One arginine stands out on this target, an HTH luxR-type domain-containing protein from the Terrabacteria group: it meets the starting minibinder with a salt bridge and also hydrogen bonds to its backbone. Every structure and change in binding here is computed, not measured.

Target: MDDDVRRKQNEIIIGIYTTPVEDLLISCCEGLREIIPFDHSYTALNDQSDRFKAAFNCQSMDTDEETTALYADYYHTIDYLSWFYNQGIPATVRSTDLVPPEVIEQSRIHQEWESRMGIFYTATACIATDGILFGTISLMRAKEQGNFSDEEMRILNEVNEHLCNRFRLAYPNGVNRFMMDCNVDSIIATYFLSQREWEVCSLLVKGMSRAKIADSLSISKNTLKHHVASIYRKMHVSNGMQFFAAFNRALKNNDNSKSDSDIT

Starting binder: LKIPKLTKEEIYQILEEVIQEYKKYGVEMTEEQKQSYVDTAAELPIFTEEGMRYLIIMILRADGIGNIPDPND

Structure prediction before any mutation:
């Protein structure tokens, strides 16, 4: 392995542990581009609470917003690789490892969605552990650029091992759309939460136990109880289910101001 | 586009099953607590028993009802 490749891979791995989750997967793609050539990329988190493990926080490189949105809105339902992703098995695969090129060429997702980007070959990292799918990174190339090599797949796999480790440690119950930082910012603005209350909210939405939240913030369990009571009072909620529902309402309000395509 | 949601009766049944399964971790809820959870959860876009179960367990843990362990701890 080239010294420059090794150094860049190390920088990517350090970034995996320091980048906020909202930007994590696309930031990995930005770093990976320096050592694995690709024309387009697509990243998404997968909502564990959704019937179809719906993609959210969908981001892309070199792809227009309409094309990016079409995957989450429709093409995920006819993606021939969805059966593989949804098993929650950590893996790094090329589409050609699972499906013959002839089948790929004839698929609706290729003819209707991949063709918009001029791509044919994909390399996908399934970020998962113990049956829980956290998200995916897909790197995509035009047919004439050639398939992803075994060495490129080894690099992607090593990066994915760290992604899987980060998510396993931070989100042992999987991820959900309620935990995104944009929702927390909306709640802060609506209910005038203090900085400390913001920090508590950010951990509560992850579904962490009270003991772990208190330890993470270096406060007593009684201090945490008072913060949660203050948050609930400010938000006019009386339990955790109502607390999480308030984030769902905030998400819908933000979507109305930013996009009409979100059905959640 | 409307996708069918779980009914309150279905959610209540899921909640009862979770309470029974996690009773060994001290999970207990009054009828008032259960009804509040059910009424609110019925408004959420959760369409499967598996998804609702996952959400309920996550929220009970964060709400400090009982001592449900974090996975891998």

## Candidate 1: T40Q

The T40Q variant is predicted to associate less readily than the starting design. T40, on binder helix 2, rests against target M241 and Q242. Glutamine may be too long there, but the variant has no reliable pose to check.

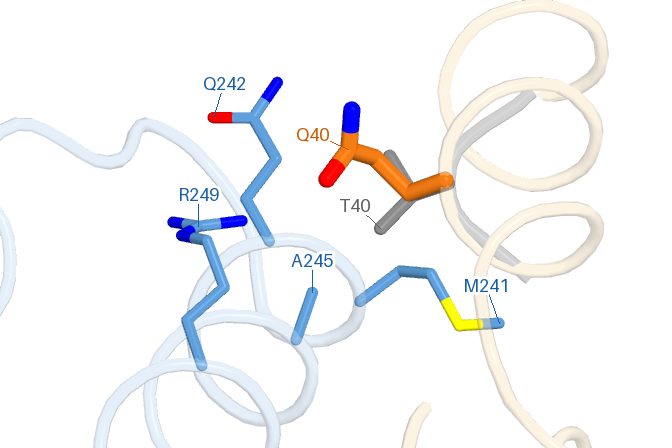
T40Q beside target M241 and Q242, with the old side chain gray, the new one orange and target residues blue. Throughout, dashed lines are the polar contacts of just the one model drawn; the text goes by what most predictions agree on, which may be fewer bonds.

## Candidate 2: I46P

If I46P is made, the binder is expected to bind better. Loop residue I46 lay against target S49, whereas proline only grazes Y17, H162 and N165. The binder shifts, bringing its P45 onto target Y17 and its I3 onto target H162, perhaps because proline restricts the loop. I46P carries forward.

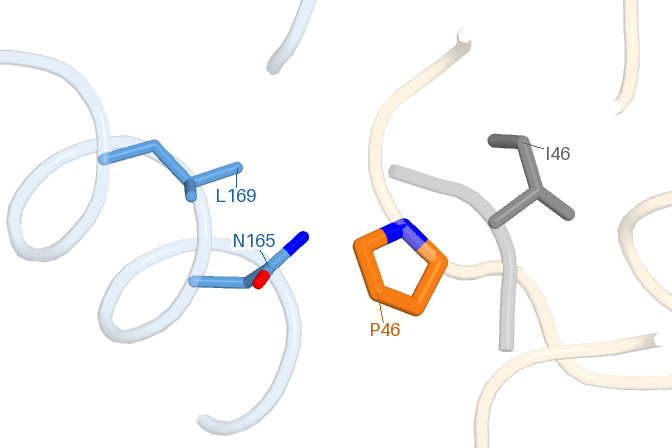
I46P near target N165 and L169, with the old binder overlaid on the new pose.

## Candidate 3: I3M, L44R

With I3M and L44R, modelled binding is far weaker than in the best design so far. Binder I3 touched target E161 and H162, and binder L44 covered target F244 and A245. Arginine may suit that nonpolar patch poorly, but the pose is too uncertain to tell.

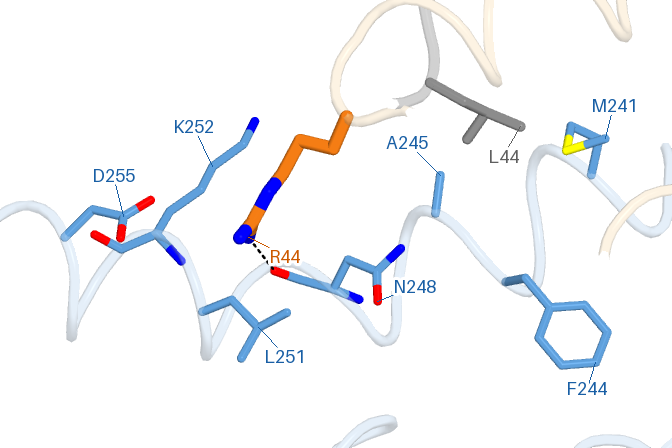
L44R beside target F244, A245 and N248.

## Candidate 4: S36G, Y54D

The S36G, Y54D variant is predicted to associate far less readily. Glycine gives up serine's hydrogen bonds to target N239 and Q242, and may loosen helix 2. On helix 3, aspartate loses tyrosine's contacts with target R7, N10, E11 and I14. Either loss could matter.

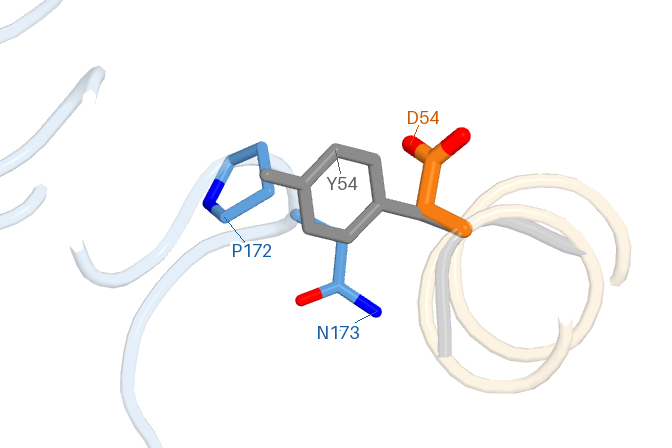
Y54D near target P172 and N173, with the binders overlaid.

## Candidate 5: L1R, A41Y

Make L1R and A41Y, and the binder is expected to bind far worse. Terminal L1 only brushed target E161, while A41 on helix 2 sat against target M241. Tyrosine could overcrowd that spot, though no dependable pose confirms it.

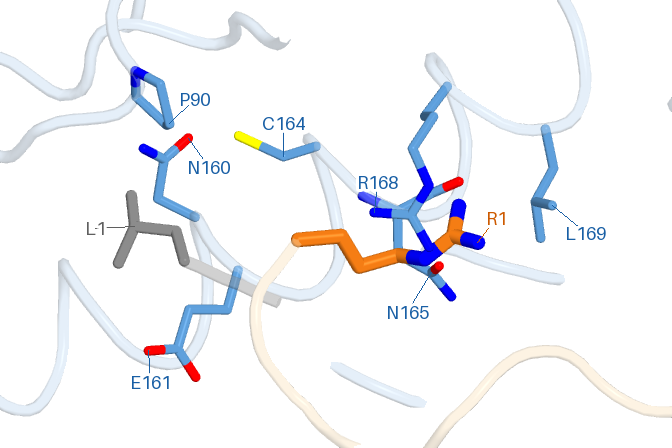
L1R near target E161 and N165, overlaid on the earlier pose.

## Candidate 6: L1R, A62G

In the L1R, A62G variant, computed binding is weaker. Arginine, like leucine, hardly reaches the target. Glycine keeps the backbone hydrogen bond to target R210 but loses alanine's packing against target G207, and neighbouring binder D63 loses its salt bridge. The methyl group may help seat helix 3.

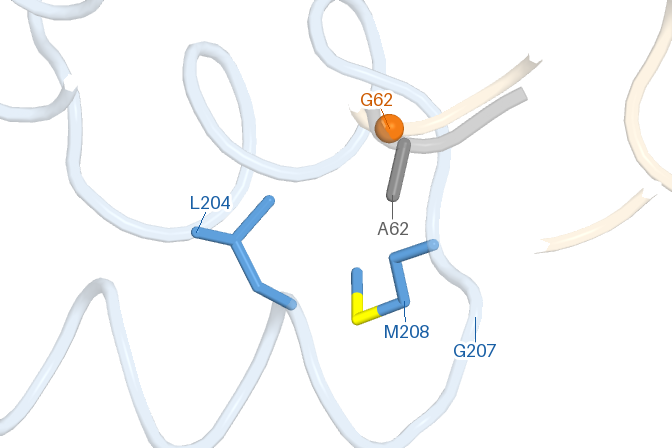
A62G beside target L204, G207 and M208.

## Candidate 7: L1G, F47I, Y54I

With L1G, F47I and Y54I, the binder is predicted to associate less readily. Both aromatics had touched target I14. In a shifted pose, I47 meets target F178, I54 meets target S49 and the glycine holds nothing. Contacts gained with I46P disappear, which may explain the drop.

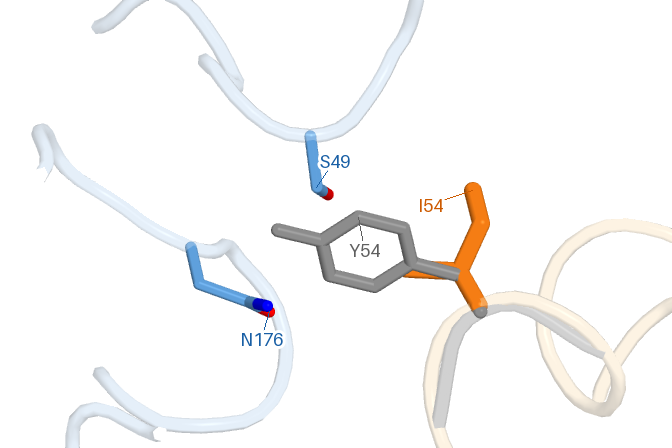
Y54I near target S49 and N176, with the binders overlaid.

## Candidate 8: S36W, L44F, A62V

If S36W, L44F and A62V are made, expected binding is far worse. All three enlarge interface residues, and tryptophan removes the hydroxyl that bonded to target N239 and Q242. Crowding is plausible, but the variant cannot be placed reliably.

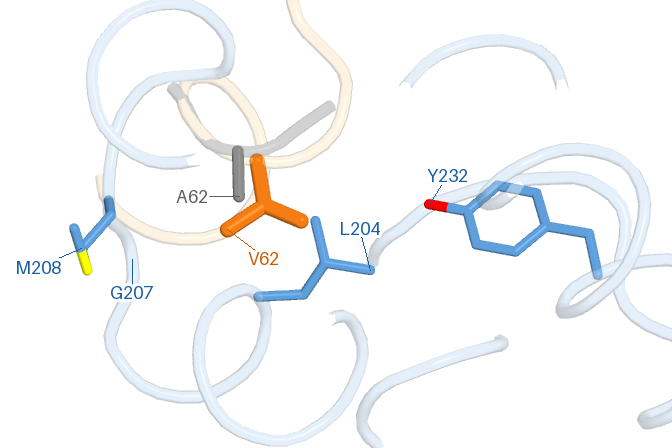
A62V near target G207 and Y232, overlaid on the earlier pose.

## Candidate 9: L1K, P46G, N72W

In the L1K, P46G, N72W variant, modelled binding is far weaker. None of these new loop residues holds a steady contact, and the binder shifts, taking its P45 off target Y17 and L169. Flexible glycine may undo proline's restraint, though its effect is not isolated.

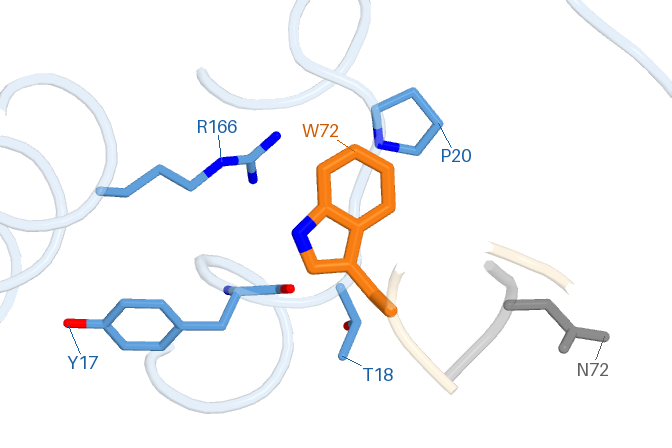
N72W near target Y17 and R166, with the binders overlaid.

## Candidate 10: S36D, F47K, L55F

The S36D, F47K, L55F variant is predicted to associate less readily. Aspartate keeps serine's hydrogen bond partners, but lysine loses the ring's packing against target I14 and Y17. As the pose shifts, position 55 on helix 3 trades target I14 and F244 for F178 and M241. No single cause stands out.

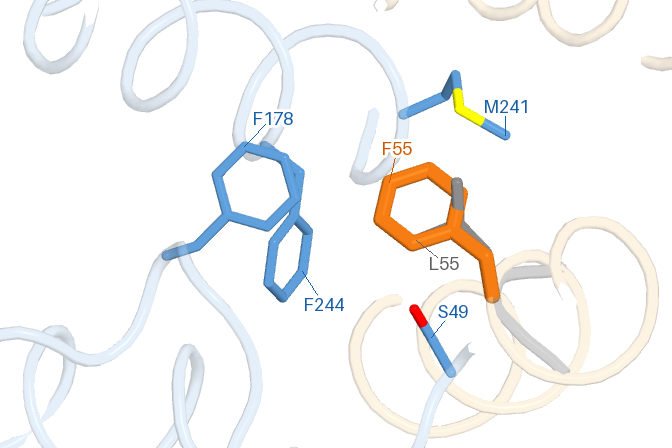
L55F near target F178, M241 and F244, with the binders overlaid.

## Candidate 11: L44Y, F47W, Y54F

Make L44Y, F47W and Y54F, and the binder is expected to bind far worse. In a shifted pose, Y44 trades target F244 for N248, and W47 finds no steady partner. F54, lacking the hydroxyl, loses the hydrogen bond to target E11 and moves to target Q48 and S49.

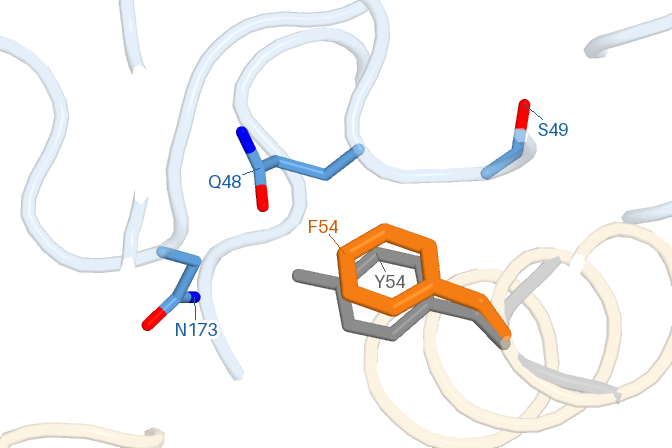
Y54F near target Q48, S49 and N173, with the binders overlaid.

## Candidate 12: E50V, D63I

With E50V and D63I, computed binding is far weaker. These helix 3 acids formed salt bridges with target R6 and R210 respectively, and D63 also hydrogen bonded to target Y232 and the G240 backbone. No trustworthy pose emerges, but hydrocarbon side chains cannot make those bonds.

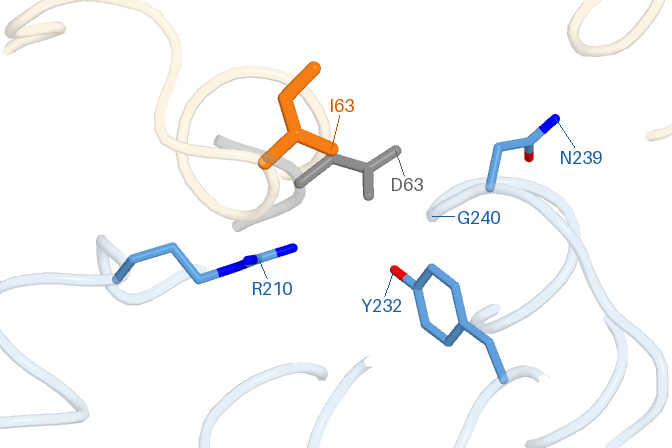
D63I near target R210, Y232 and G240, overlaid on the earlier pose.

## Candidate 13: L44M, F47K, I59A

The L44M, F47K, I59A variant is predicted to associate more readily. Methionine keeps target F244 and A245 and adds N248, while lysine merely brushes target F52. On helix 3, A59 retains target G240 and M241 but releases F244. The smaller residue may let the helix settle differently, since the pose shifts, but the credit cannot be divided. All three carry forward.

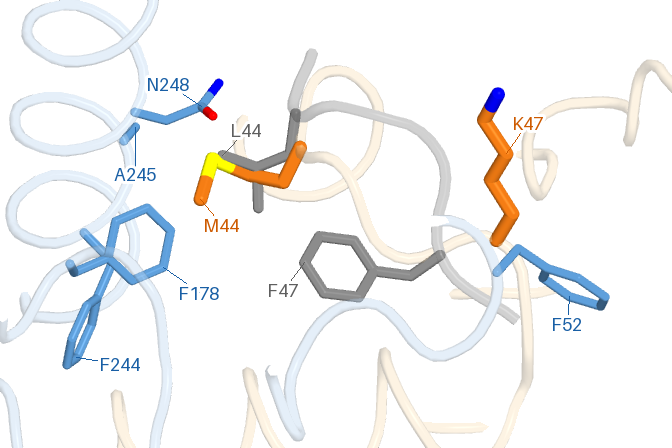
L44M and F47K near target F52, F244 and N248, with the binders overlaid.

## Candidate 14: M44E, G51Q

If M44E and G51Q are made, the binder is expected to bind better. Glutamate exchanges methionine's packing for a salt bridge with target K252, and in the shifted pose binder K47 pairs with target D73. On helix 3, G51 grazed target Q48 and S49, while Q51 holds nothing, so charge pairing seems the likelier explanation. Both are kept.

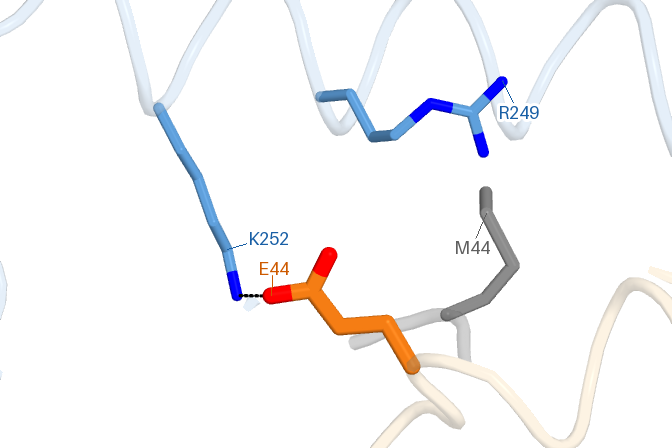
M44E near target R249 and K252, with the binders overlaid.

## Candidate 15: Q51Y, Y54S, D70S

With Q51Y, Y54S and D70S, modelled binding is stronger than in the best design so far. Y51 gains packing against target R177 and F178, good partners for an aromatic ring. That may offset position 54 losing its hydrogen bond to target N176. In the binder's tail, S70 leaves target K212 but still bonds to S209. All three carry forward.

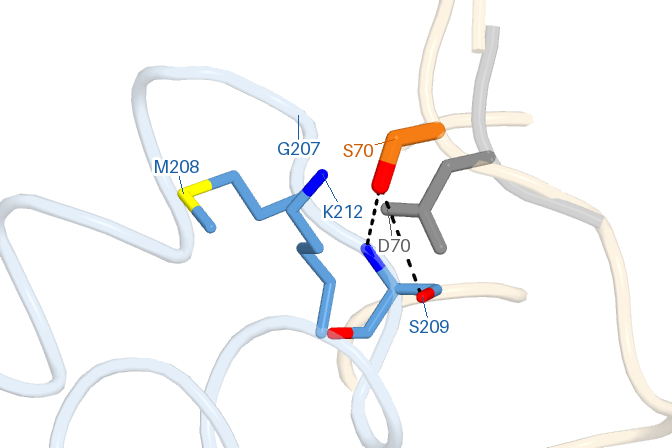
D70S beside target S209 and K212.

## Candidate 16: E44L, M58K

The E44L, M58K variant is predicted to associate less readily. Leucine touches target A245 and N248 but forfeits the K252 salt bridge. On helix 3, M58 nestled among target S49, F178, V205, G207 and F244. Lysine keeps only the phenylalanines, and its charge probably suits this largely nonpolar patch poorly.

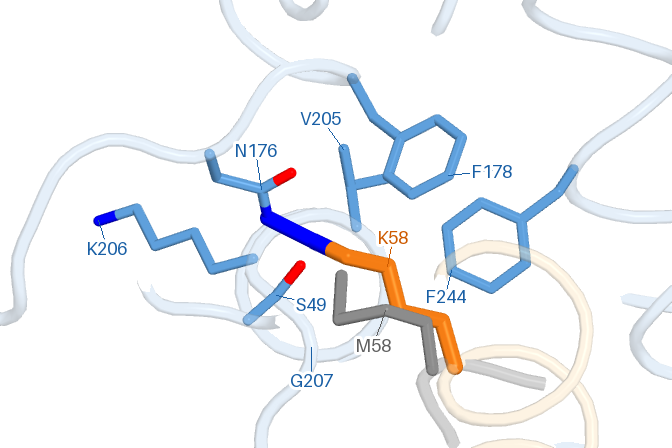
M58K among target F178, V205 and F244.

## Candidate 17: E21H, Y37V, D63Y

Make E21H, Y37V and D63Y, and expected binding is far worse. On helix 1, histidine loses the salt bridge to target R51. On helix 2, valine keeps target M241 but loses N239. Y63 retains its backbone bond to target R210 but drops the bonds to Y232 and G240, again suggesting that a compact carboxylate belongs here.

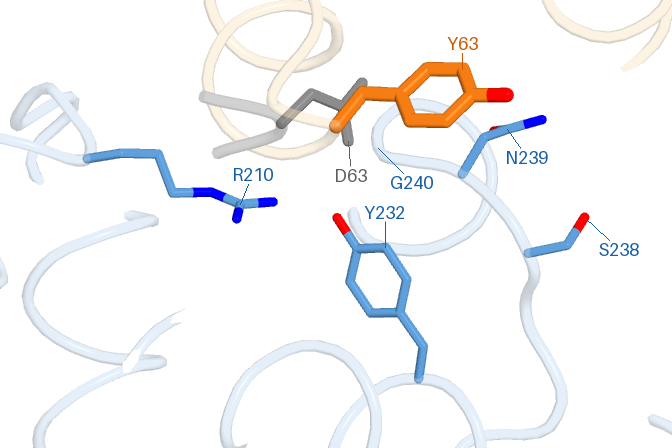
D63Y beside target R210, Y232 and G240.

## Candidate 18: P71L

In the P71L variant, computed binding is weaker. This tail proline touched target Q48 and made a backbone hydrogen bond to N173. Leucine bonds to target G207 instead and packs more widely, so the contacts do not explain the result. Lost rigidity might.

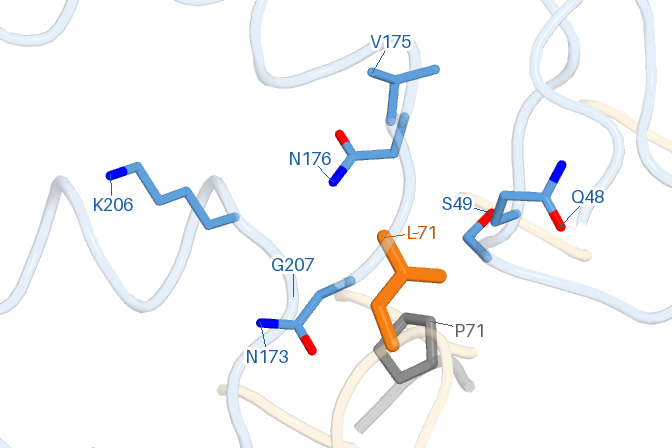
P71L beside target Q48, N173 and G207.

## What the predictions favor

The best design overall is candidate 15, predicted to bind far better than the start. It carries L44E, I46P, F47K, G51Y, Y54S, I59A and D70S.

Final binder: LKIPKLTKEEIYQILEEVIQEYKKYGVEMTEEQKQSYVDTAAEEPPKTEEYMRSLIIMALRADGIGNIPSPND

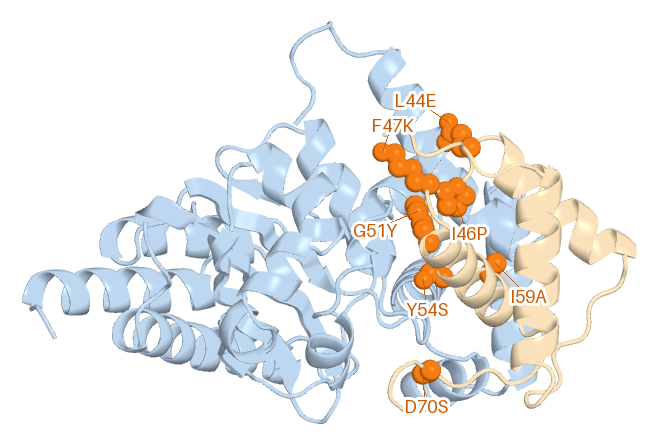
The final complex, with the target pale blue, the binder pale orange and side chains changed from the start as orange spheres.

The predictions favor a largely nonpolar centre. Binder Y51, L55 and M58 cover target F178, with the latter two also reaching F244, while binder Y37, T40 and a small A59 surround target M241. Beside these, binder A62 and D63 offer their backbone to target R210, and the aspartate bonds to target Y232 and G240.

Around that centre, they favor complementary charges: binder E21, E44, K47 and R53 pair with target R51, K252, D73 and D50 respectively. Small polar side chains at binder 36 and 70 bond to target N239 and S209.

Single replacements support proline at binder 46 and 71 and threonine at 40; the other preferences rest on grouped replacements or modelled contacts. With that caveat, the predictions argue against bulk at binder 36, 41 and 62, glycine at 36, 46 and 62, lysine at 58, and giving up the aspartate at 63.